# Design review: a minibinder against an Acaryochloris DUF4327 protein

The target was a DUF4327 domain-containing protein from Acaryochloris, or possibly one domain of it: MTPAVLHPMGKLQRQVQSLVNSQKLKPTDSLWKVGLLFPDKWSYLKDELIDFEFSMQDPIASFLEVETWEDE

The starting design was an 88-residue minibinder: SLYMERAVRELIRRAERGESSREIIRELIREIRRYMLMVNPRNREIAELFEEALRILASAGISEEERRSTLISIAHQLLDFVKVVRSQ

Backbone model:
């Protein structure tokens, strides 16, 4: 089990989940919307999402389904 | 699609040269609106996200330097999106 505080994508996932819970994001929005919310981190976020085989066209819900973040 | 990539790259260069960030934003929005006429409805909805982000950026109460830095980041994201659409 990876400590949740240490993995950057786990931290992002929690931030996105919080925004969905407060209805500021919809689970059906594309990952492009996440990139536009964090523009200063875009290149890092894009590279990580691609490494986990996400497309930016994918819905936020698919990103939130990841249960464990592992280093590659 | 090659036209859109070249247009966005040129606007990034103009922003990097220090041209007014609000002027560049206005031109990017114009290009996005032309692009929306040439793509399918799903890609048009995504393009609207870029347009809205740029509108919010233009009206934000931040420094010209912060606006320029964020503008360049958004424009690079737009380039990535255009490349994805071309590969579909």

The site comprised the target's helical residues Trp32, Lys33, Gly35, Leu36, Trp42 and Lys46, bordered by loop residues including Pro39 and Gln57. The binder faced it with helices 3 and 4. Nothing was tested at the bench, so all structures and effects on binding are a model's predictions. Each variant was made from, and compared with, the best design up to that point, called the parent sequence.

## Helix 3 against Trp32, Lys33 and Leu36 of the target

The first variant was N43W+L49V+F50I. The binder's Asn43 had grazed target Gln57, Leu49 had rested on target Lys33, and Phe50 had lain against target Trp32 and Leu36. The combination was predicted to weaken binding. The model could not place this variant reliably, leaving no new contacts to interpret. Smaller side chains at 49 and 50 may have left the surface underfilled, although the added tryptophan could also have been responsible.

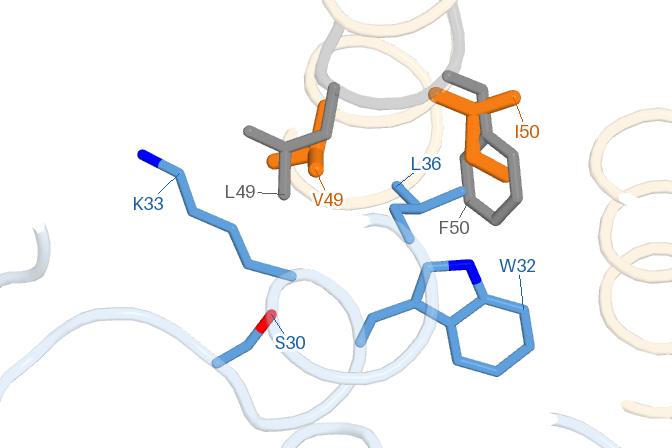
L49V and F50I beside target Trp32, Lys33 and Leu36, with old side chains in gray, new ones in orange and target residues in blue. Only one of the repeated predictions is pictured each time, with dashes for its possible hydrogen bonds; a bond that most other predictions lack is treated as absent in the text.

R42T+I46L+F50L changed Phe50 again, along with binder Arg42, at the edge of target Gln57, and binder Ile46, which sat on target Trp32. By the model, this variant was less likely to bind, and its bound position was uncertain. Both variants had removed the ring of Phe50, suggesting that an aliphatic side chain was a poor substitute, but neither isolated that mutation.

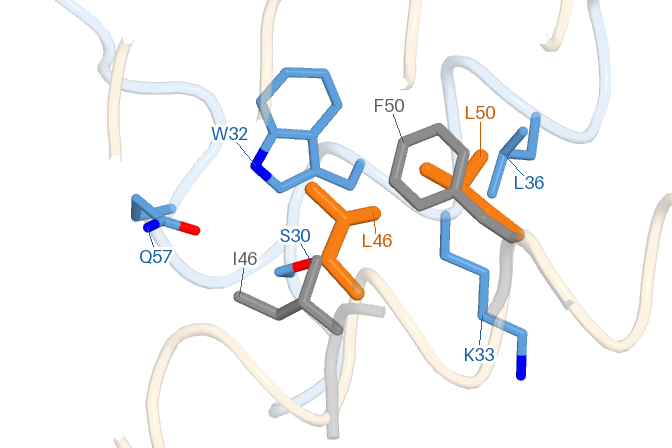
I46L and F50L, overlaid on the parent's pose, near target Trp32, Leu36 and Gln57.

## Helix 4 against Pro39 and Trp42 of the target

In P41E+H76Q+Q77I, only binder Gln77 had been in steady contact, lying against target Gly35 and Trp42 and hydrogen bonding to the Gly35 backbone. The mutations were predicted to be advantageous, and all three entered the parent sequence.

The new Ile77 nestled among target Trp32, Leu36, Pro39 and Trp42, while binder Gln76 only brushed Trp42 and Glu41 made no lasting contact. Binder Val84 gained contact with target Trp32 as Phe50 lost it, and target Pro39 lost its packing with binder Thr70 and its backbone hydrogen bond with binder Ser73. A hydrocarbon side chain at 77 probably suited these nonpolar surroundings better than an amide, though the other two mutations may have contributed.

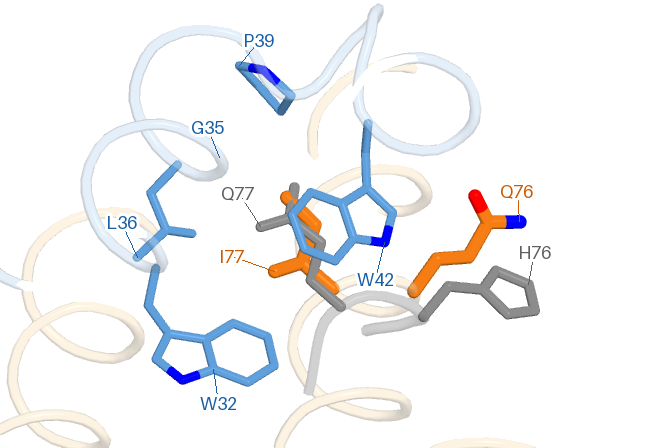
Q77I and H76Q with target Trp32, Gly35, Leu36, Pro39 and Trp42.

S73Y enlarged a binder serine that rested on target Pro39. It was predicted to be damaging. The tyrosine lay against target Pro39 and Trp42 and hydrogen bonded to the backbone of both, but binder Ile77 lost touch with Pro39. The ring may have gained its own contacts at the expense of more valuable packing next door.

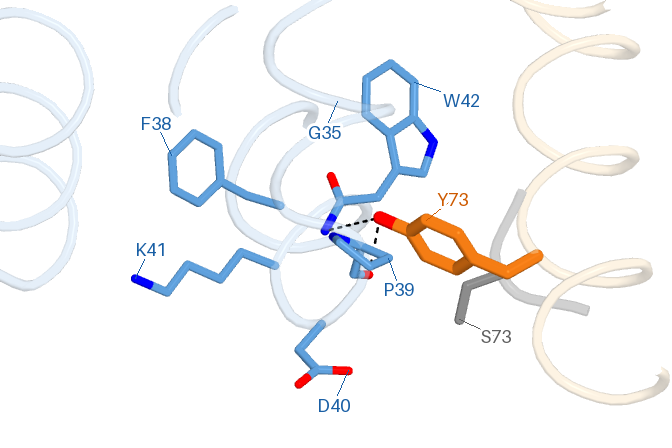
S73Y near target Pro39, Asp40 and Trp42.

## The face over target Trp32 and Leu36, and its surroundings

I46F+A53V added bulk at binder Ile46, on target Trp32, and at binder Ala53, which scarcely reached target Leu36. Predicted binding fell sharply. Yet Phe46 spread across target Ser30, Trp32 and Gln57, Val53 met target Leu36, and binder Gln88 gained a hydrogen bond to target Gln57. These contacts did not explain the loss.

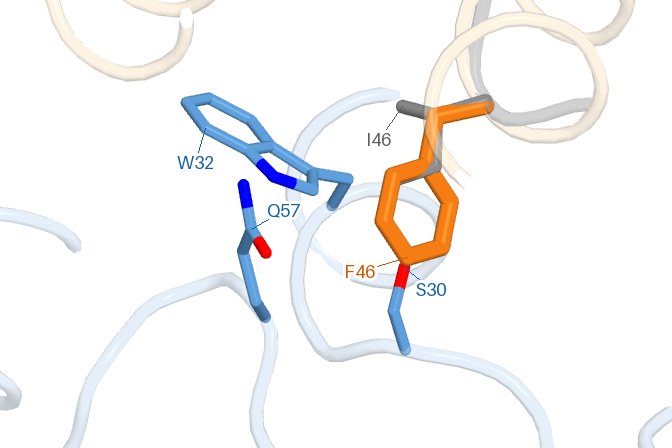
I46F with target Ser30, Trp32 and Gln57.

A7V+Q76Y altered binder Ala7, in helix 1 and without steady target contact, and Gln76, which skimmed target Trp42. The pair was predicted to be tolerated, with essentially no change, and was not kept. Neither new side chain engaged the target any further, which probably explained the indifference.

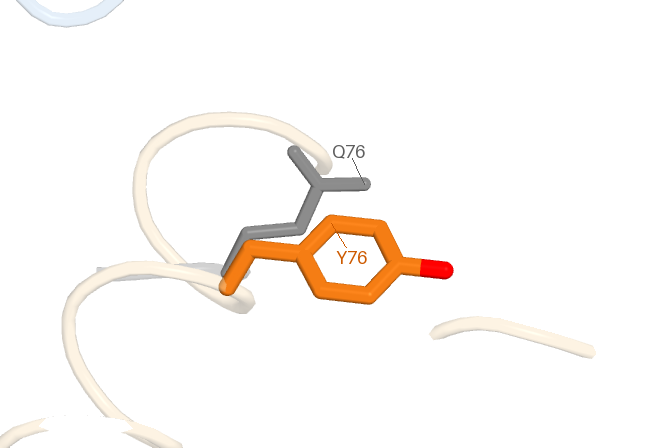
Q76Y on the binder, with no target residue near enough to be drawn.

R34E+I46E replaced binder Arg34, a helix 2 residue with no consistent target contact, and Ile46, on target Trp32. This variant was predicted to strengthen binding and became the parent sequence. Glu46 still lay against Trp32, and now also touched and hydrogen bonded to target Gln57, while Glu34 stayed out of the interface. Glutamate may have suited this boundary because its methylenes can cover a ring while its tip meets a polar partner. An effect of the charge reversal at 34 could not be excluded.

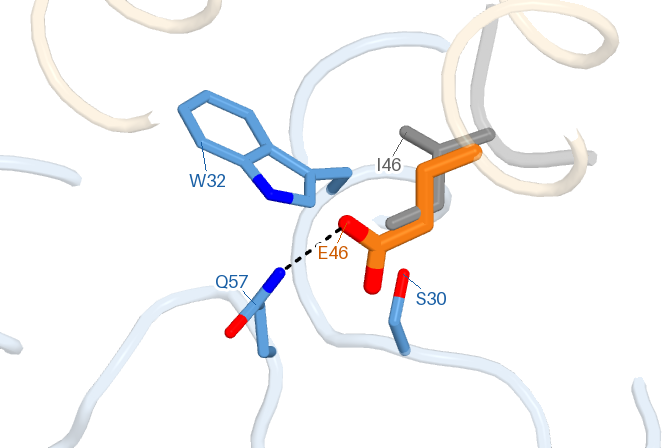
I46E with target Ser30, Trp32 and Gln57.

Next came F50W+A53I+I77L. In the current parent, binder Phe50 touched target Leu36 and, once more, Trp32; Ala53 grazed Leu36; and Ile77 contacted target Trp32, Gly35, Leu36, Pro39 and Trp42. The model made this variant far less likely to bind and found no dependable arrangement for the complex. Two larger residues near Leu36 may have crowded the interface, or leucine's different branching may have fitted poorly at 77.

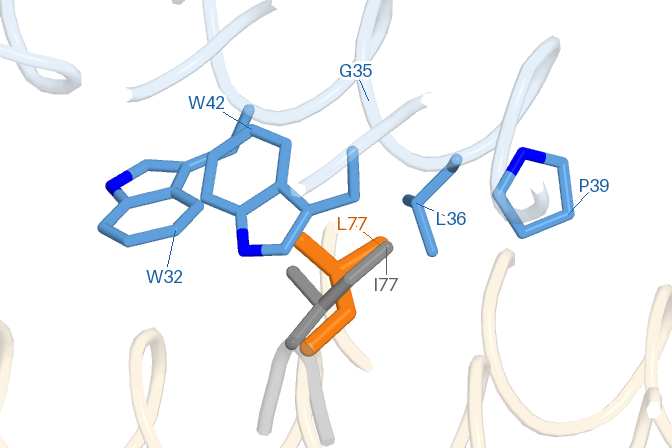
I77L among target Trp32, Gly35, Leu36, Pro39 and Trp42.

T70F+I74F put rings at binder Thr70, in marginal contact with target Pro39, and Ile74, which sat on target Leu36. Binding was predicted to weaken. Both phenylalanines reached Pro39 and Phe74 retained Leu36, but binder Leu49 came away from target Lys33. Extra bulk on helix 4 may have shifted how helix 3 was seated.

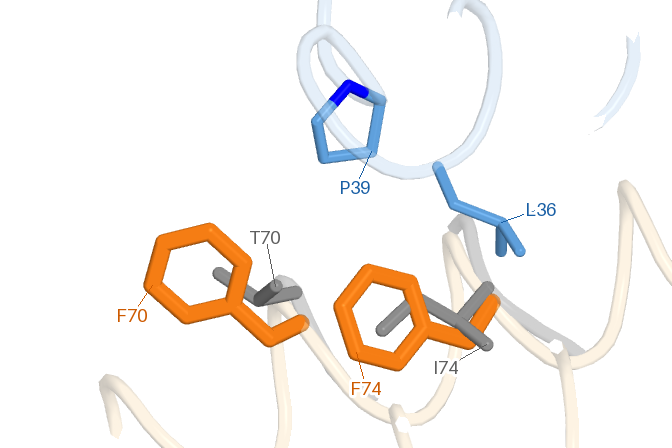
T70F and I74F beside target Leu36 and Pro39.

## The end of helix 4 and the target's Trp32, Trp42 and Lys46

N43M+D80W replaced two polar binder residues. Asn43 had by now formed a hydrogen bond to target Gln57. Asp80 lay against target Trp32 and Trp42, hydrogen bonded to Trp42 and formed a salt bridge with target Lys46. The pair was predicted to be damaging. Trp80 touched target Trp32, Trp42, Lys46 and Ile50, while Met43 hardly reached Gln57. Broader packing apparently did not repay the lost hydrogen bonds and charge pairing.

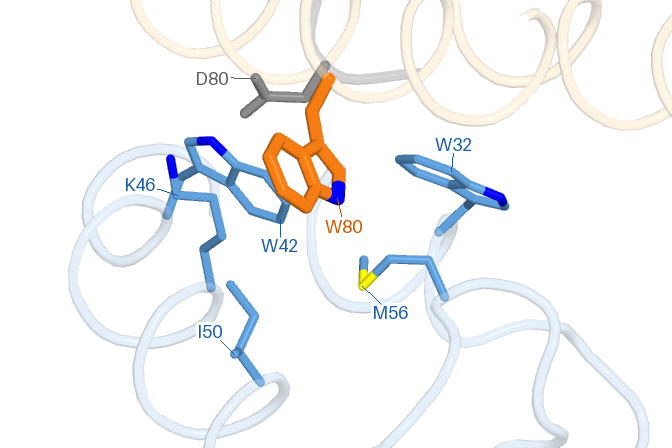
D80W with target Trp32, Trp42, Lys46 and Ile50.

F50Y+D80S added a hydroxyl to the binder ring on target Trp32 and Leu36, and shortened the aspartate linked to target Trp42 and Lys46. A large loss of binding was predicted, and no trustworthy complex emerged. Serine cannot form the salt bridge, and a hydroxyl may be costly to bury beside Leu36, so either mutation could have been at fault.

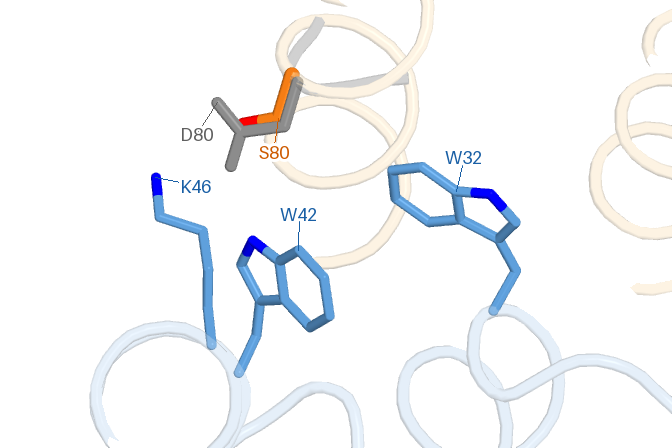
D80S, overlaid on the parent's pose, near target Trp32, Trp42 and Lys46.

F81M changed only binder Phe81, whose partner was target Trp32. It was predicted to be severely damaging. Methionine still touched Trp32, so mere contact was apparently insufficient. A rigid aromatic ring probably matched the indole, or supported the binder's own helices, better than a flexible chain did.

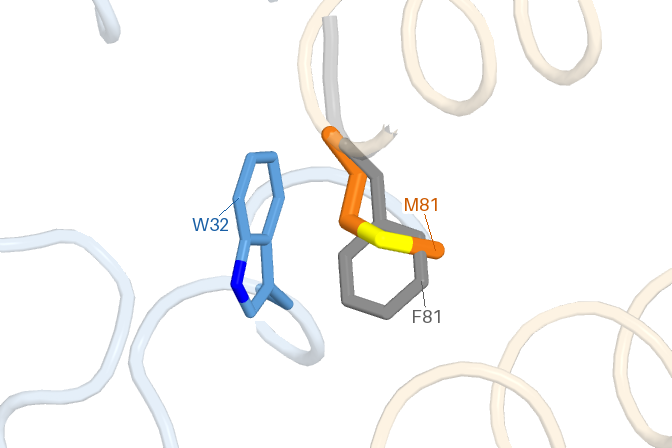
F81M beside target Trp32.

I77Y+V84I+Q88H altered binder Ile77, amid the target's nonpolar cluster, Val84, on target Trp32, and Gln88, just within reach of target Gln57. This variant was much less likely to bind according to the model, which could not settle on its placement. Tyrosine may have been too large for the enclosed space at 77, although its effect was not separated from the others.

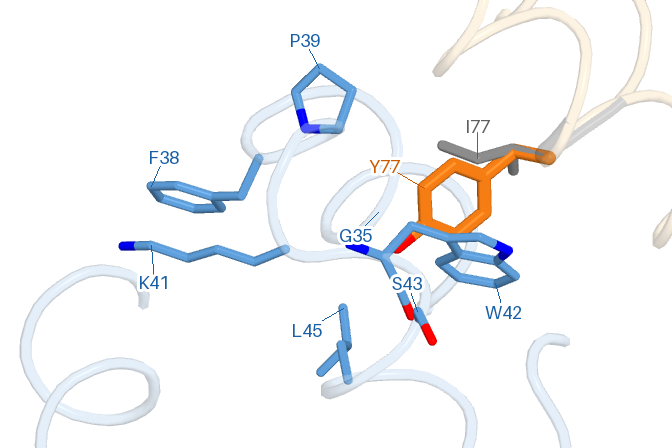
I77Y, overlaid on the parent's pose, near target Gly35, Pro39 and Trp42.

## The polar edges of the site

L49F+D80K changed binder Leu49, on target Lys33, and reversed the charge of Asp80, the partner of target Trp42 and Lys46. The mutations were predicted to weaken binding greatly, and the modelled complex was too uncertain to read. Repulsion between the new lysine and target Lys46 was a plausible cause; the phenylalanine's share remained unknown.

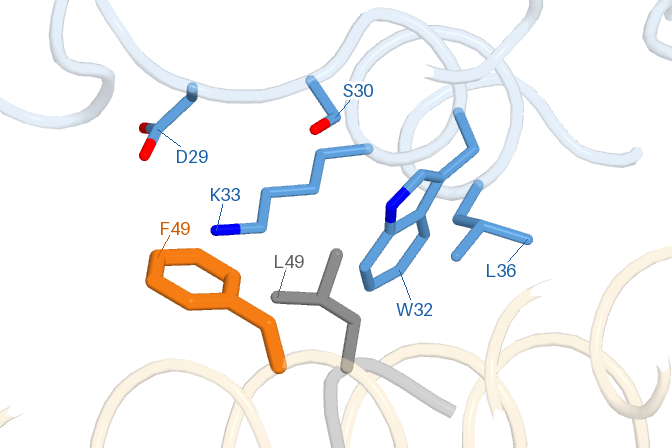
L49F near target Asp29, Ser30, Trp32 and Lys33.

R42T+E46Q+D80V neutralized three binder charges. Arg42 had hydrogen bonded to the backbone of target Gln57, Glu46 had engaged target Trp32 and Gln57, and Asp80 had held target Trp42 and Lys46. The set was predicted to be highly damaging, with no reliable binding geometry. Every variant lacking Asp80 had fared worse, which pointed to its carboxylate, though each also carried other mutations.

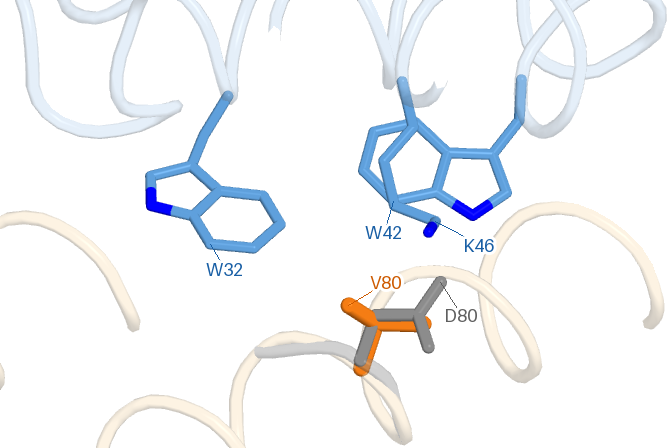
D80V with target Trp32, Trp42 and Lys46.

L49Y replaced the binder leucine resting on target Lys33. It was predicted to strengthen binding and was carried forward. Tyr49 kept that contact, added packing against target Trp32, and hydrogen bonded to target Asp29 and the backbone of target Ser30. Binder Glu46 also gained a hydrogen bond to Ser30. The ring probably extended the nonpolar cover while its hydroxyl reached the polar loop.

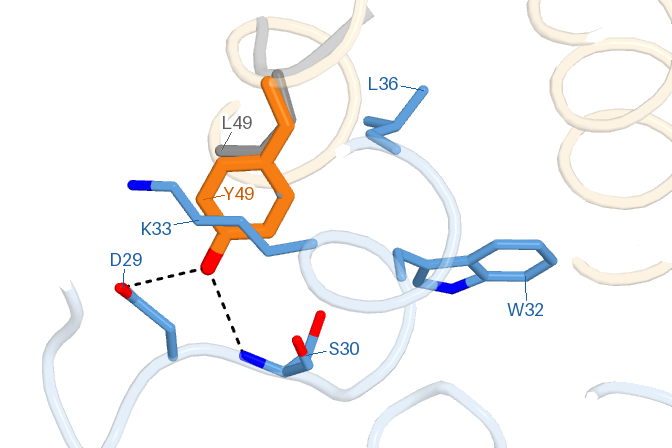
L49Y with target Asp29, Ser30, Trp32 and Lys33.

## The whole interface

The best design carried R34E+P41E+I46E+L49Y+H76Q+Q77I. By the model, it was far more likely to bind than the starting design, and its interface was predicted with confidence.

Its sequence was: SLYMERAVRELIRRAERGESSREIIRELIREIREYMLMVNERNREEAEYFEEALRILASAGISEEERRSTLISIAQILLDFVKVVRSQ

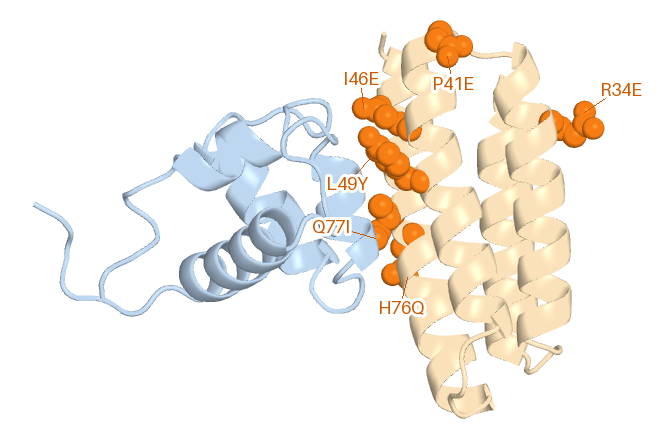
The final complex, with the target in pale blue, the binder in pale orange and side chains that differ from the start as orange spheres.

The predictions favored a closely fitted nonpolar center over target Trp32, Leu36 and Pro39, built from binder Phe50, Ile74, Ile77, Phe81 and Val84. The preference for phenylalanine over methionine at 81 was shown directly, whereas the evidence for Phe50 and Ile77 came from combined mutations.

Around that center, they favored side chains that both packed and made polar bonds. These were tyrosine at binder position 49 for target Asp29 and Ser30, glutamate at 46 for target Ser30 and Gln57, and aspartate at 80 for target Trp42 and Lys46. Of these, only the tyrosine was tested alone.

The predictions disfavored variants that replaced binder Phe50, Asp80 or Phe81, or that put aromatic rings at binder positions 46, 70, 73, 74 or 77. Several bulkier variants touched more of the target yet were predicted to bind less well, so added contact alone was a poor guide.